Nanobody mutations against a type II peptidyl carrier protein

The target is a type II peptidyl carrier protein (PCP) from actinomycetes.

Target sequence: MSTVSDTAAGSSLEEKVTRIWTGVLGTSGEEGATFIELGGQSVSAVRIATRIQEELDIWVDIGVLFDDPDLPTFIAAVVRTADAAGGEGSGTQ

Starting nanobody: QVQLQESGGGLVQAGGSLRLSCTTSGRTDRIKALSWFRQAPGEEREFVGAIFGRNDITDYADSVKGRFTISRDNAKNTFYLQMNSLKTEDTAVYYCAAWVPSDEDPRELYIYWGQGTQVTVSS

The two are predicted to dock like this:
């Protein structure tokens, strides 16, 4: 019996970001594929950022998406943003 | 349902300034983010900037950072795009877009677009 890939085995934050990314871009977030390669455009970038703000209370810089990251790179940026926001008084969870 | 109307576009010389307005009506209390996009002929719409509704946090495309500023006036249901130090590359139709959650699934965001306003920057 084959096992499912561990693409969502990270923290709950990583799992939530993965679901948003995949939900907007329409893919499972395959390793190595970048935002633009997955069909990302200006509208999808705002959609991802808005969902992350509304669902996770994290204000990620949209410019991160326009730098054409792959999913692990984007997750890292969201995590860094969440860590910084914990000390600044922005909306946290 | 949200309706958007842009205004304030026009012809301006490079180095000049212009302020665009986006007047909102309808269910404006449901707007979670308001964004500005622009489209030059033959190009895809490109992100310019956004204001997120909870804390008025703003974000901008690198090409306009330091030159463009988004603000809002709640009494007038109006969002502004202040454009300074304009360049010929800023010539485009500018659109505002409001992001509104679906009643049935709040994870689904609908986009409501204005009709656009032309900005032309001459050298």
């Amino acid at each position: 019996m084959s096992t499912v890939s561990d693409t969502a085995a990270g923290s709950s934050l990583e799992e939530k970001v993965t679901r948003i990314w995949t939900g907007v871009l329409g893919t499972s977030g395959e390793e190595g594929a970048t935002f633009i390669e997955l069909g990302g455009q200006s509208v999808s970038a705002v959609r991802i950022a808005t969902r992350i703000q509304e669902e996770l209370d994290i204000w990620v810089d949209i410019g991160v998406l326009f730098d054409d990251p792959d999913l692990p790179t984007f997750i890292a940026a969201v995590v860094r943003t969440a860590d910084a926001a914990g000390g600044e008084g922005s909306g946290t969870q | 349902q949200v309706q958007l109307q842009e205004s304030g576009g026009g012809l301006v010389q490079a180095g000049g300034s212009l302020r665009l307005s986006c007047t909102t009506s309808g269910r404006t209390d449901r707007i979670k983010a308001l964004s500005w996009f622009r489209q030059a002929p033959g190009e895809e719409r490109e992100f310019v900037g956004a204001i997120f509704g909870r804390n008025d946090i703003t974000d901008y495309a690198d090409s306009v950072k330091g030159r463009f500023t988004i603000s809002r006036d709640n009494a007038k249901n109006t969002f502004y795009l202040q454009m300074n130090s304009l360049k010929t590359e800023d010539t485009a139709v500018y659109y505002c877009a409001a992001w509104v959650p679906s009643d049935e699934d709040p994870r689904e965001l609908y986009i409501y677009w204005g009709q656009g306003t032309q900005v032309t920057v001459s050298s």

The target's site is mostly helical: S42, V43, V46, R47, A49, T50, R51, Q53, E54, E55, I62, G63 and F66, with W59, V60 and D61 in a loop. Numbering runs sequentially along each chain, with no antibody scheme. All structures and binding effects here are computed, not measured. Each step mutates the current lead, initially the starting nanobody.

1. Problem: Does D to I at position 59, in CDR2, affect binding? Solution: It seems to: predicted binding weakens. The binder's aspartate, though close to the target's negative D61, hydrogen-bonds to the backbone of target I62. Isoleucine packs against both but cannot make that bond, which probably outweighs the relief from repulsion.

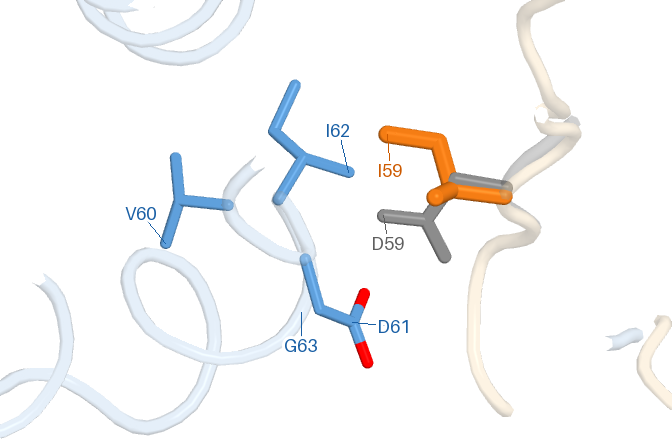
D to I at position 59, with the old side chain gray, the new one orange, and target V60, D61, I62 and G63 blue. Here and below, any dashes link polar atoms that lie close in one sampled model; the text follows the consensus of the predictions, so the two can differ.

2. Problem: Should W to F at position 99, in CDR3, leave binding intact or change it? Solution: Change it for the better, by prediction, and this becomes the current lead. The smaller ring keeps target V46 and R47 but gives up V43. Binder F52 gains target A49, binder N55 gains target W59, and binder R107 shifts its packing from target E55 to R51. Less bulk may let the surfaces settle together.

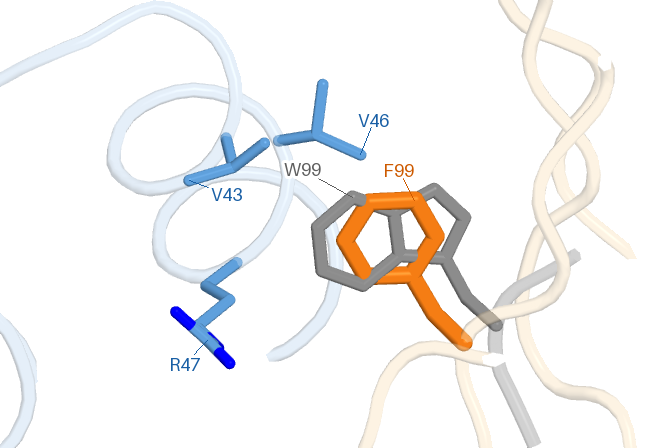
W to F at position 99, with target V43, V46 and R47.

3. Problem: Does D to G at position 56, in CDR2, hold the target more firmly than the current lead does? Solution: No, about as firmly in the model, so it is not kept. Neither residue makes lasting contact with the target.

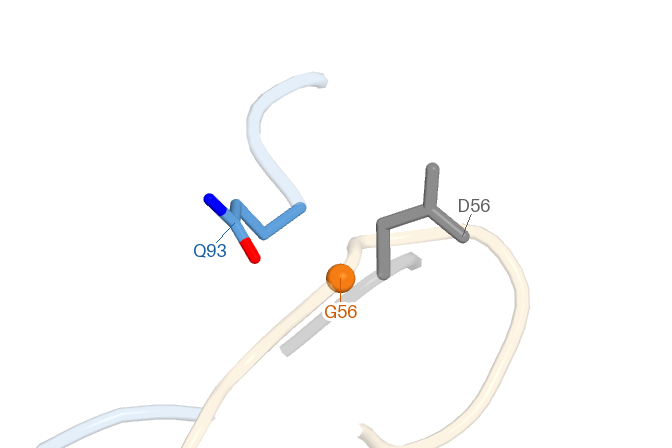
D to G at position 56, with target Q93.

4. Problem: Do S to L at position 35 (CDR1) and T to Q at position 58 (CDR2) affect binding? Solution: They are not predicted to, and neither is kept. Leucine packs against target V46, which serine only grazes, while position 58 makes little contact either way. Elsewhere, binder R54 gains a salt bridge to target E54, but packing on target A49 and R47 diminishes, so gains and losses may cancel.

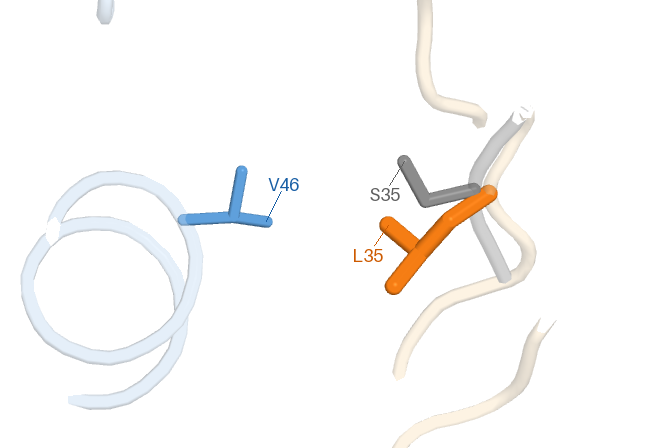
S to L at position 35, with target V46.

5. Problem: Should R to Y at position 107 and L to S at position 109, both in CDR3, change binding? Solution: Yes, greatly for the worse in the prediction. In the current lead, these positions make backbone hydrogen bonds to target R51 and R47 respectively, and the leucine covers target R47, T50 and R51. The variant cannot be placed reliably. Lost leucine packing is a plausible cause, but neither mutation is tested alone.

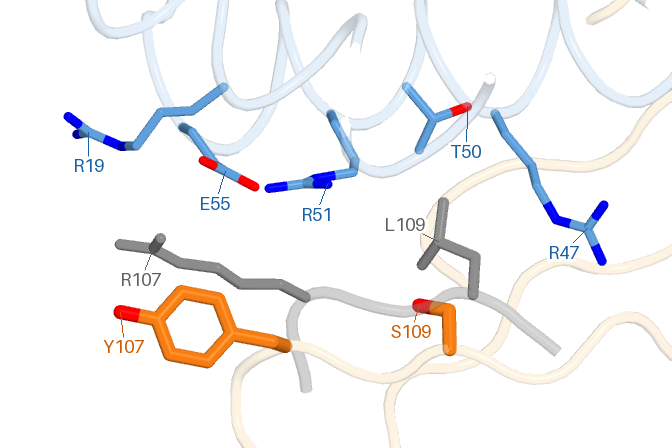
R to Y at position 107 and L to S at position 109, overlaid on the current lead's pose, with target R19, R47, T50, R51 and E55.

6. Problem: Does F to I at position 99 leave the target bound more firmly? Solution: No, less firmly as modelled. Isoleucine keeps target V46 but trades R47 for T50. A flat ring probably lies along the arginine better than a branched chain does.

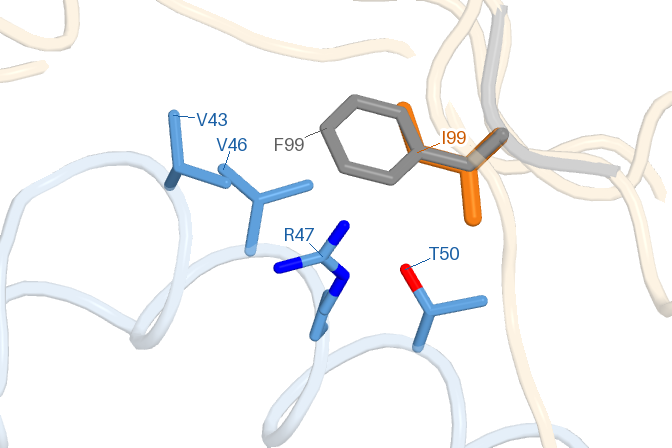
F to I at position 99, with target V43, V46, R47 and T50.

7. Problem: Does N to K at position 55, in CDR2, affect binding? Solution: It doesn't appear to in the model, so asparagine stays. Both side chains rest against target W59, and the added charge forms no salt bridge.

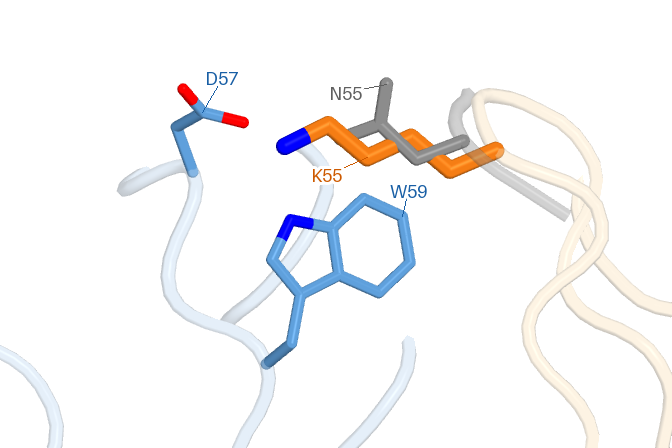
N to K at position 55, with target D57 and W59.

8. Problem: Should I to R at position 57 (CDR2) and I to V at position 111 (CDR3) leave binding intact or change it? Solution: Predicted binding changes for the better, and both enter the current lead. Arginine keeps isoleucine's packing on target W59, though not on G91, while the shorter valine only brushes target V43 and R47. Binder F99 gains target V43, and binder F52 loses target A49. These contacts do not clearly explain the gain, and neither mutation can be credited alone.

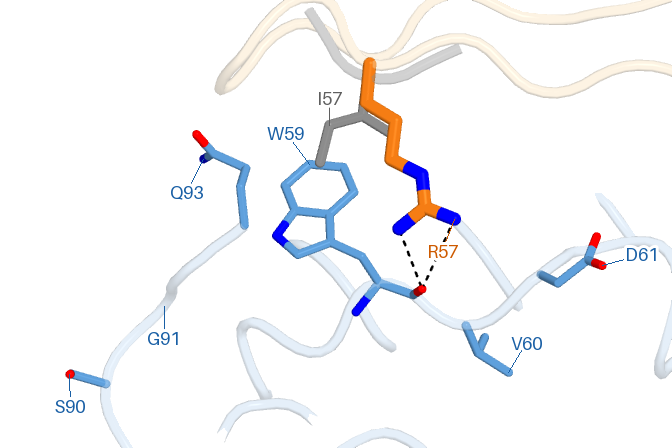
I to R at position 57, with target residues including W59, V60 and D61.

9. Problem: Do R to L at position 54 and R to S at position 57, both in CDR2, give a firmer hold? Solution: No, the computed hold is weaker. Binder R54 forms a salt bridge with target D57, hydrogen-bonds to the backbone of target E54 and packs on target E54 and W59. Leucine does none of this. Serine hydrogen-bonds to target W59, but packing on that ring from binder positions 52 and 57 disappears. Either mutation could be responsible.

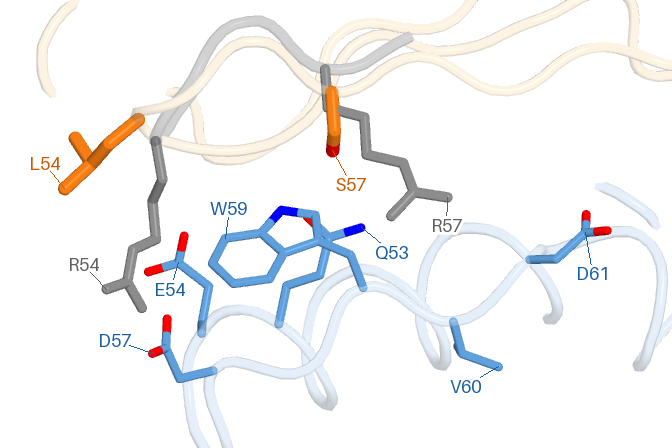
R to L at position 54 and R to S at position 57, with target residues including E54, D57 and W59.

10. Problem: Does A to T at position 33, in CDR1, affect binding? Solution: It seems to: predicted binding improves, and this becomes the current lead. Alanine scarcely reaches target T50, whereas threonine packs against it and adds a hydrogen bond. That pairing likely explains the gain. Binder F52 also regains target A49, although binder R54 loses its bond to the target backbone.

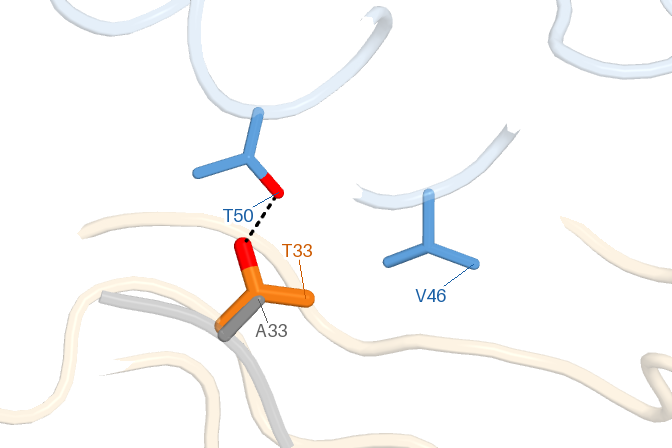
A to T at position 33, with target V46 and T50.

11. Problem: Should D to K at position 59 and F to W at position 99 change binding? Solution: Yes, it is predicted to become far worse. Lysine gains a salt bridge to target D61 but loses the hydrogen bond to the backbone of target I62. Tryptophan touches the same residues as phenylalanine, yet is the poorer of the two in step 2. Both mutations may contribute.

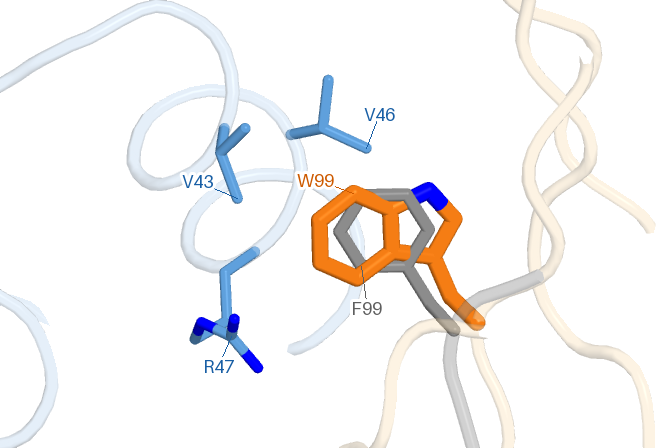
F to W at position 99, with target V43, V46 and R47.

12. Problem: Do N to D at position 55 and D to E at position 103 (CDR3) leave the target bound more firmly? Solution: No, about as firmly by prediction, and neither is kept. Position 55 goes from grazing target W59 to packing on it, without evident benefit, and position 103 stays out of contact.

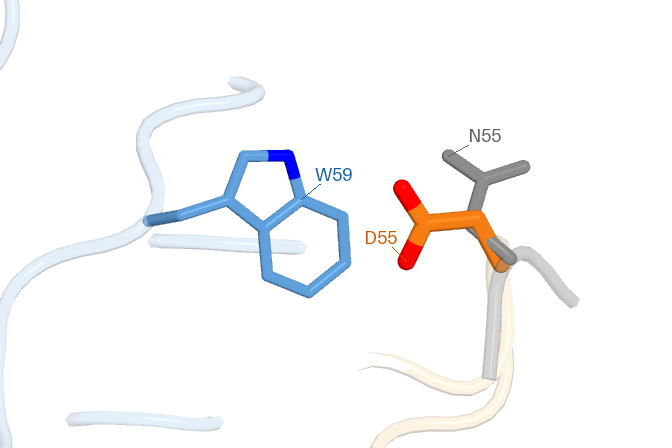
N to D at position 55, with target W59.

13. Problem: Does F to I at position 99 affect binding now that the current lead carries T33, R57 and V111? Solution: It seems to: modelled binding weakens. Isoleucine packs on target V46 and T50 but gives up V43 and R47. The preference for the ring persists in this background.

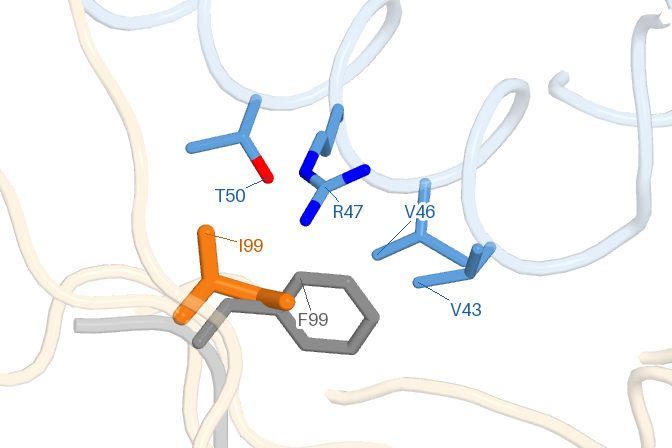
F to I at position 99, with target V43, V46, R47 and T50.

14. Problem: Should K to T at position 32 (CDR1) and R to W at position 107 leave binding intact or change it? Solution: Change it for the worse, by prediction. Threonine still touches target E54 but cannot form lysine's salt bridge. Tryptophan leaves target R51 for R19, I20 and E55, while binder P106 takes over the backbone hydrogen bond to R51. The lost charge pair or the shifted packing could account for the decline.

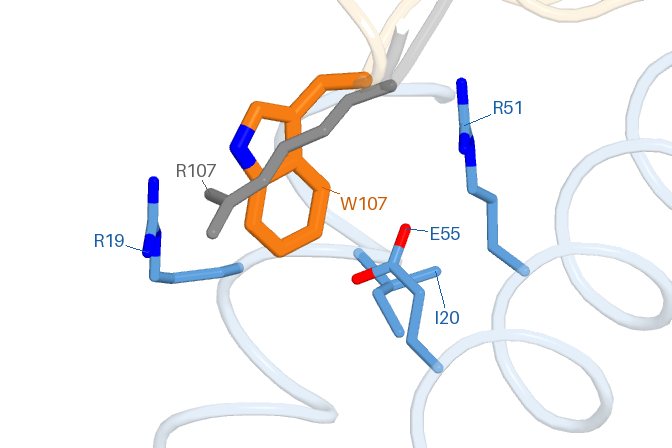
R to W at position 107, with target R19, I20, R51 and E55.

15. Problem: Does E to D at position 108, in CDR3, give a firmer hold? Solution: No, the expected hold is about the same, so glutamate stays. The charge is unchanged, and neither side chain steadily engages the target.

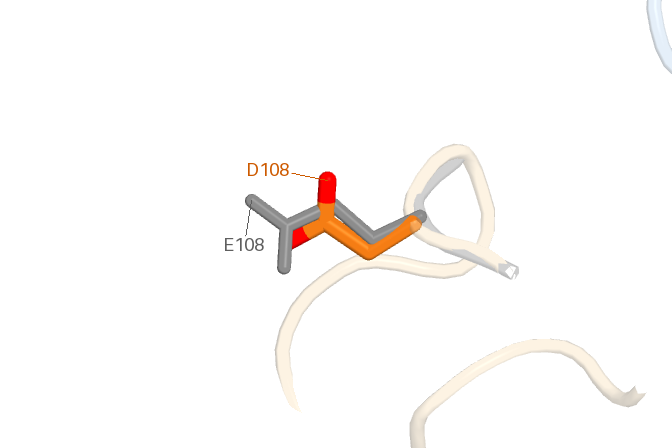
E to D at position 108, with no target residue near enough to draw.

16. Problem: Does F to N at position 99 affect binding? Solution: It seems to: predicted binding weakens sharply. Phenylalanine packs on target V43, V46 and R47, whereas asparagine only skims V46, R47 and T50. A small polar amide is probably a poor cover for this largely nonpolar patch.

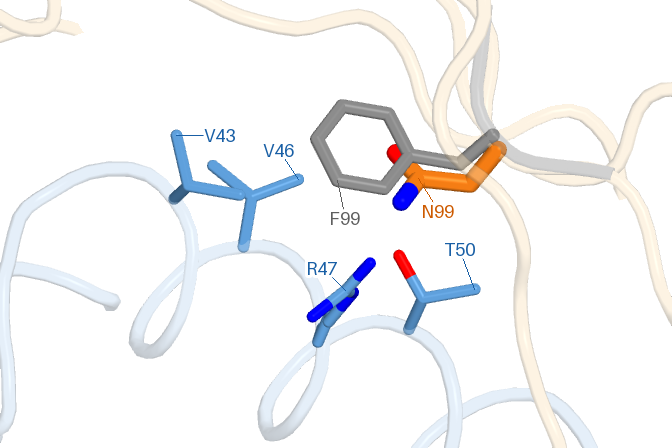
F to N at position 99, with target V43, V46, R47 and T50.

17. Problem: Should K to R at position 32 leave binding intact or change it? Solution: Leave it intact, as computed, so lysine stays. Both residues pack against target E54 and form a salt bridge with it, suggesting that either positive side chain serves.

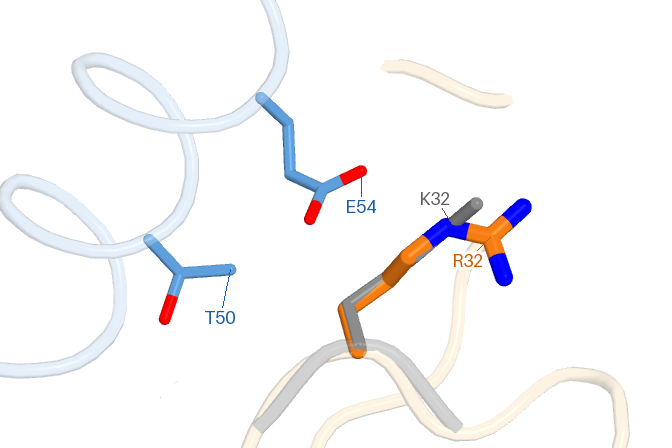
K to R at position 32, with target T50 and E54.

The best design overall is the lead from step 10, predicted to bind far better than the start, with a confidently modelled interface. It carries A to T at position 33, I to R at position 57, W to F at position 99 and I to V at position 111.

Final sequence: QVQLQESGGGLVQAGGSLRLSCTTSGRTDRIKTLSWFRQAPGEEREFVGAIFGRNDRTDYADSVKGRFTISRDNAKNTFYLQMNSLKTEDTAVYYCAAFVPSDEDPRELYVYWGQGTQVTVSS

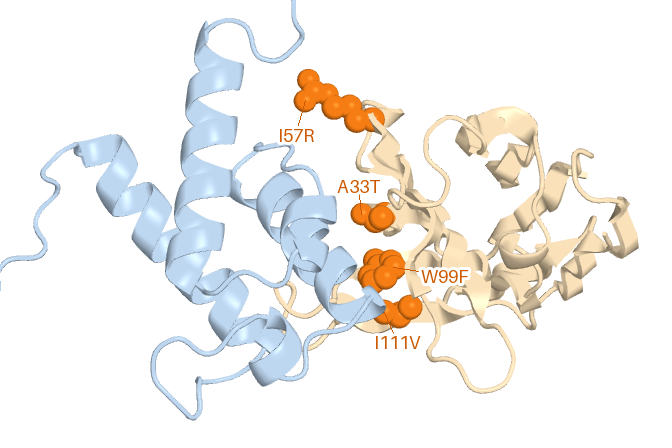
The final complex, with the target pale blue, the binder pale orange and side chains that differ from the start as orange spheres.

The predictions favor phenylalanine at binder position 99, over target V43, V46 and R47, and threonine at 33, hydrogen-bonded to target T50. They also favor aspartate at 59, which bonds to the backbone of target I62 despite the nearby negative charge. Paired mutations give less certain support to a positive residue at 32 facing target E54, arginines at 54 and 57 near target W59, valine at 111, and binder R107 and L109 along target R47 to R51.

Binder F37, F47, F52 and W113 supply aromatic packing across the site, though none is varied. Binder positions 55, 56, 103 and 108 tolerate the mutations tried. The predictions argue against bulkier, branched or small polar residues at 99, against giving up the backbone bond made by 59, and against replacing 107 and 109 together with tyrosine and serine.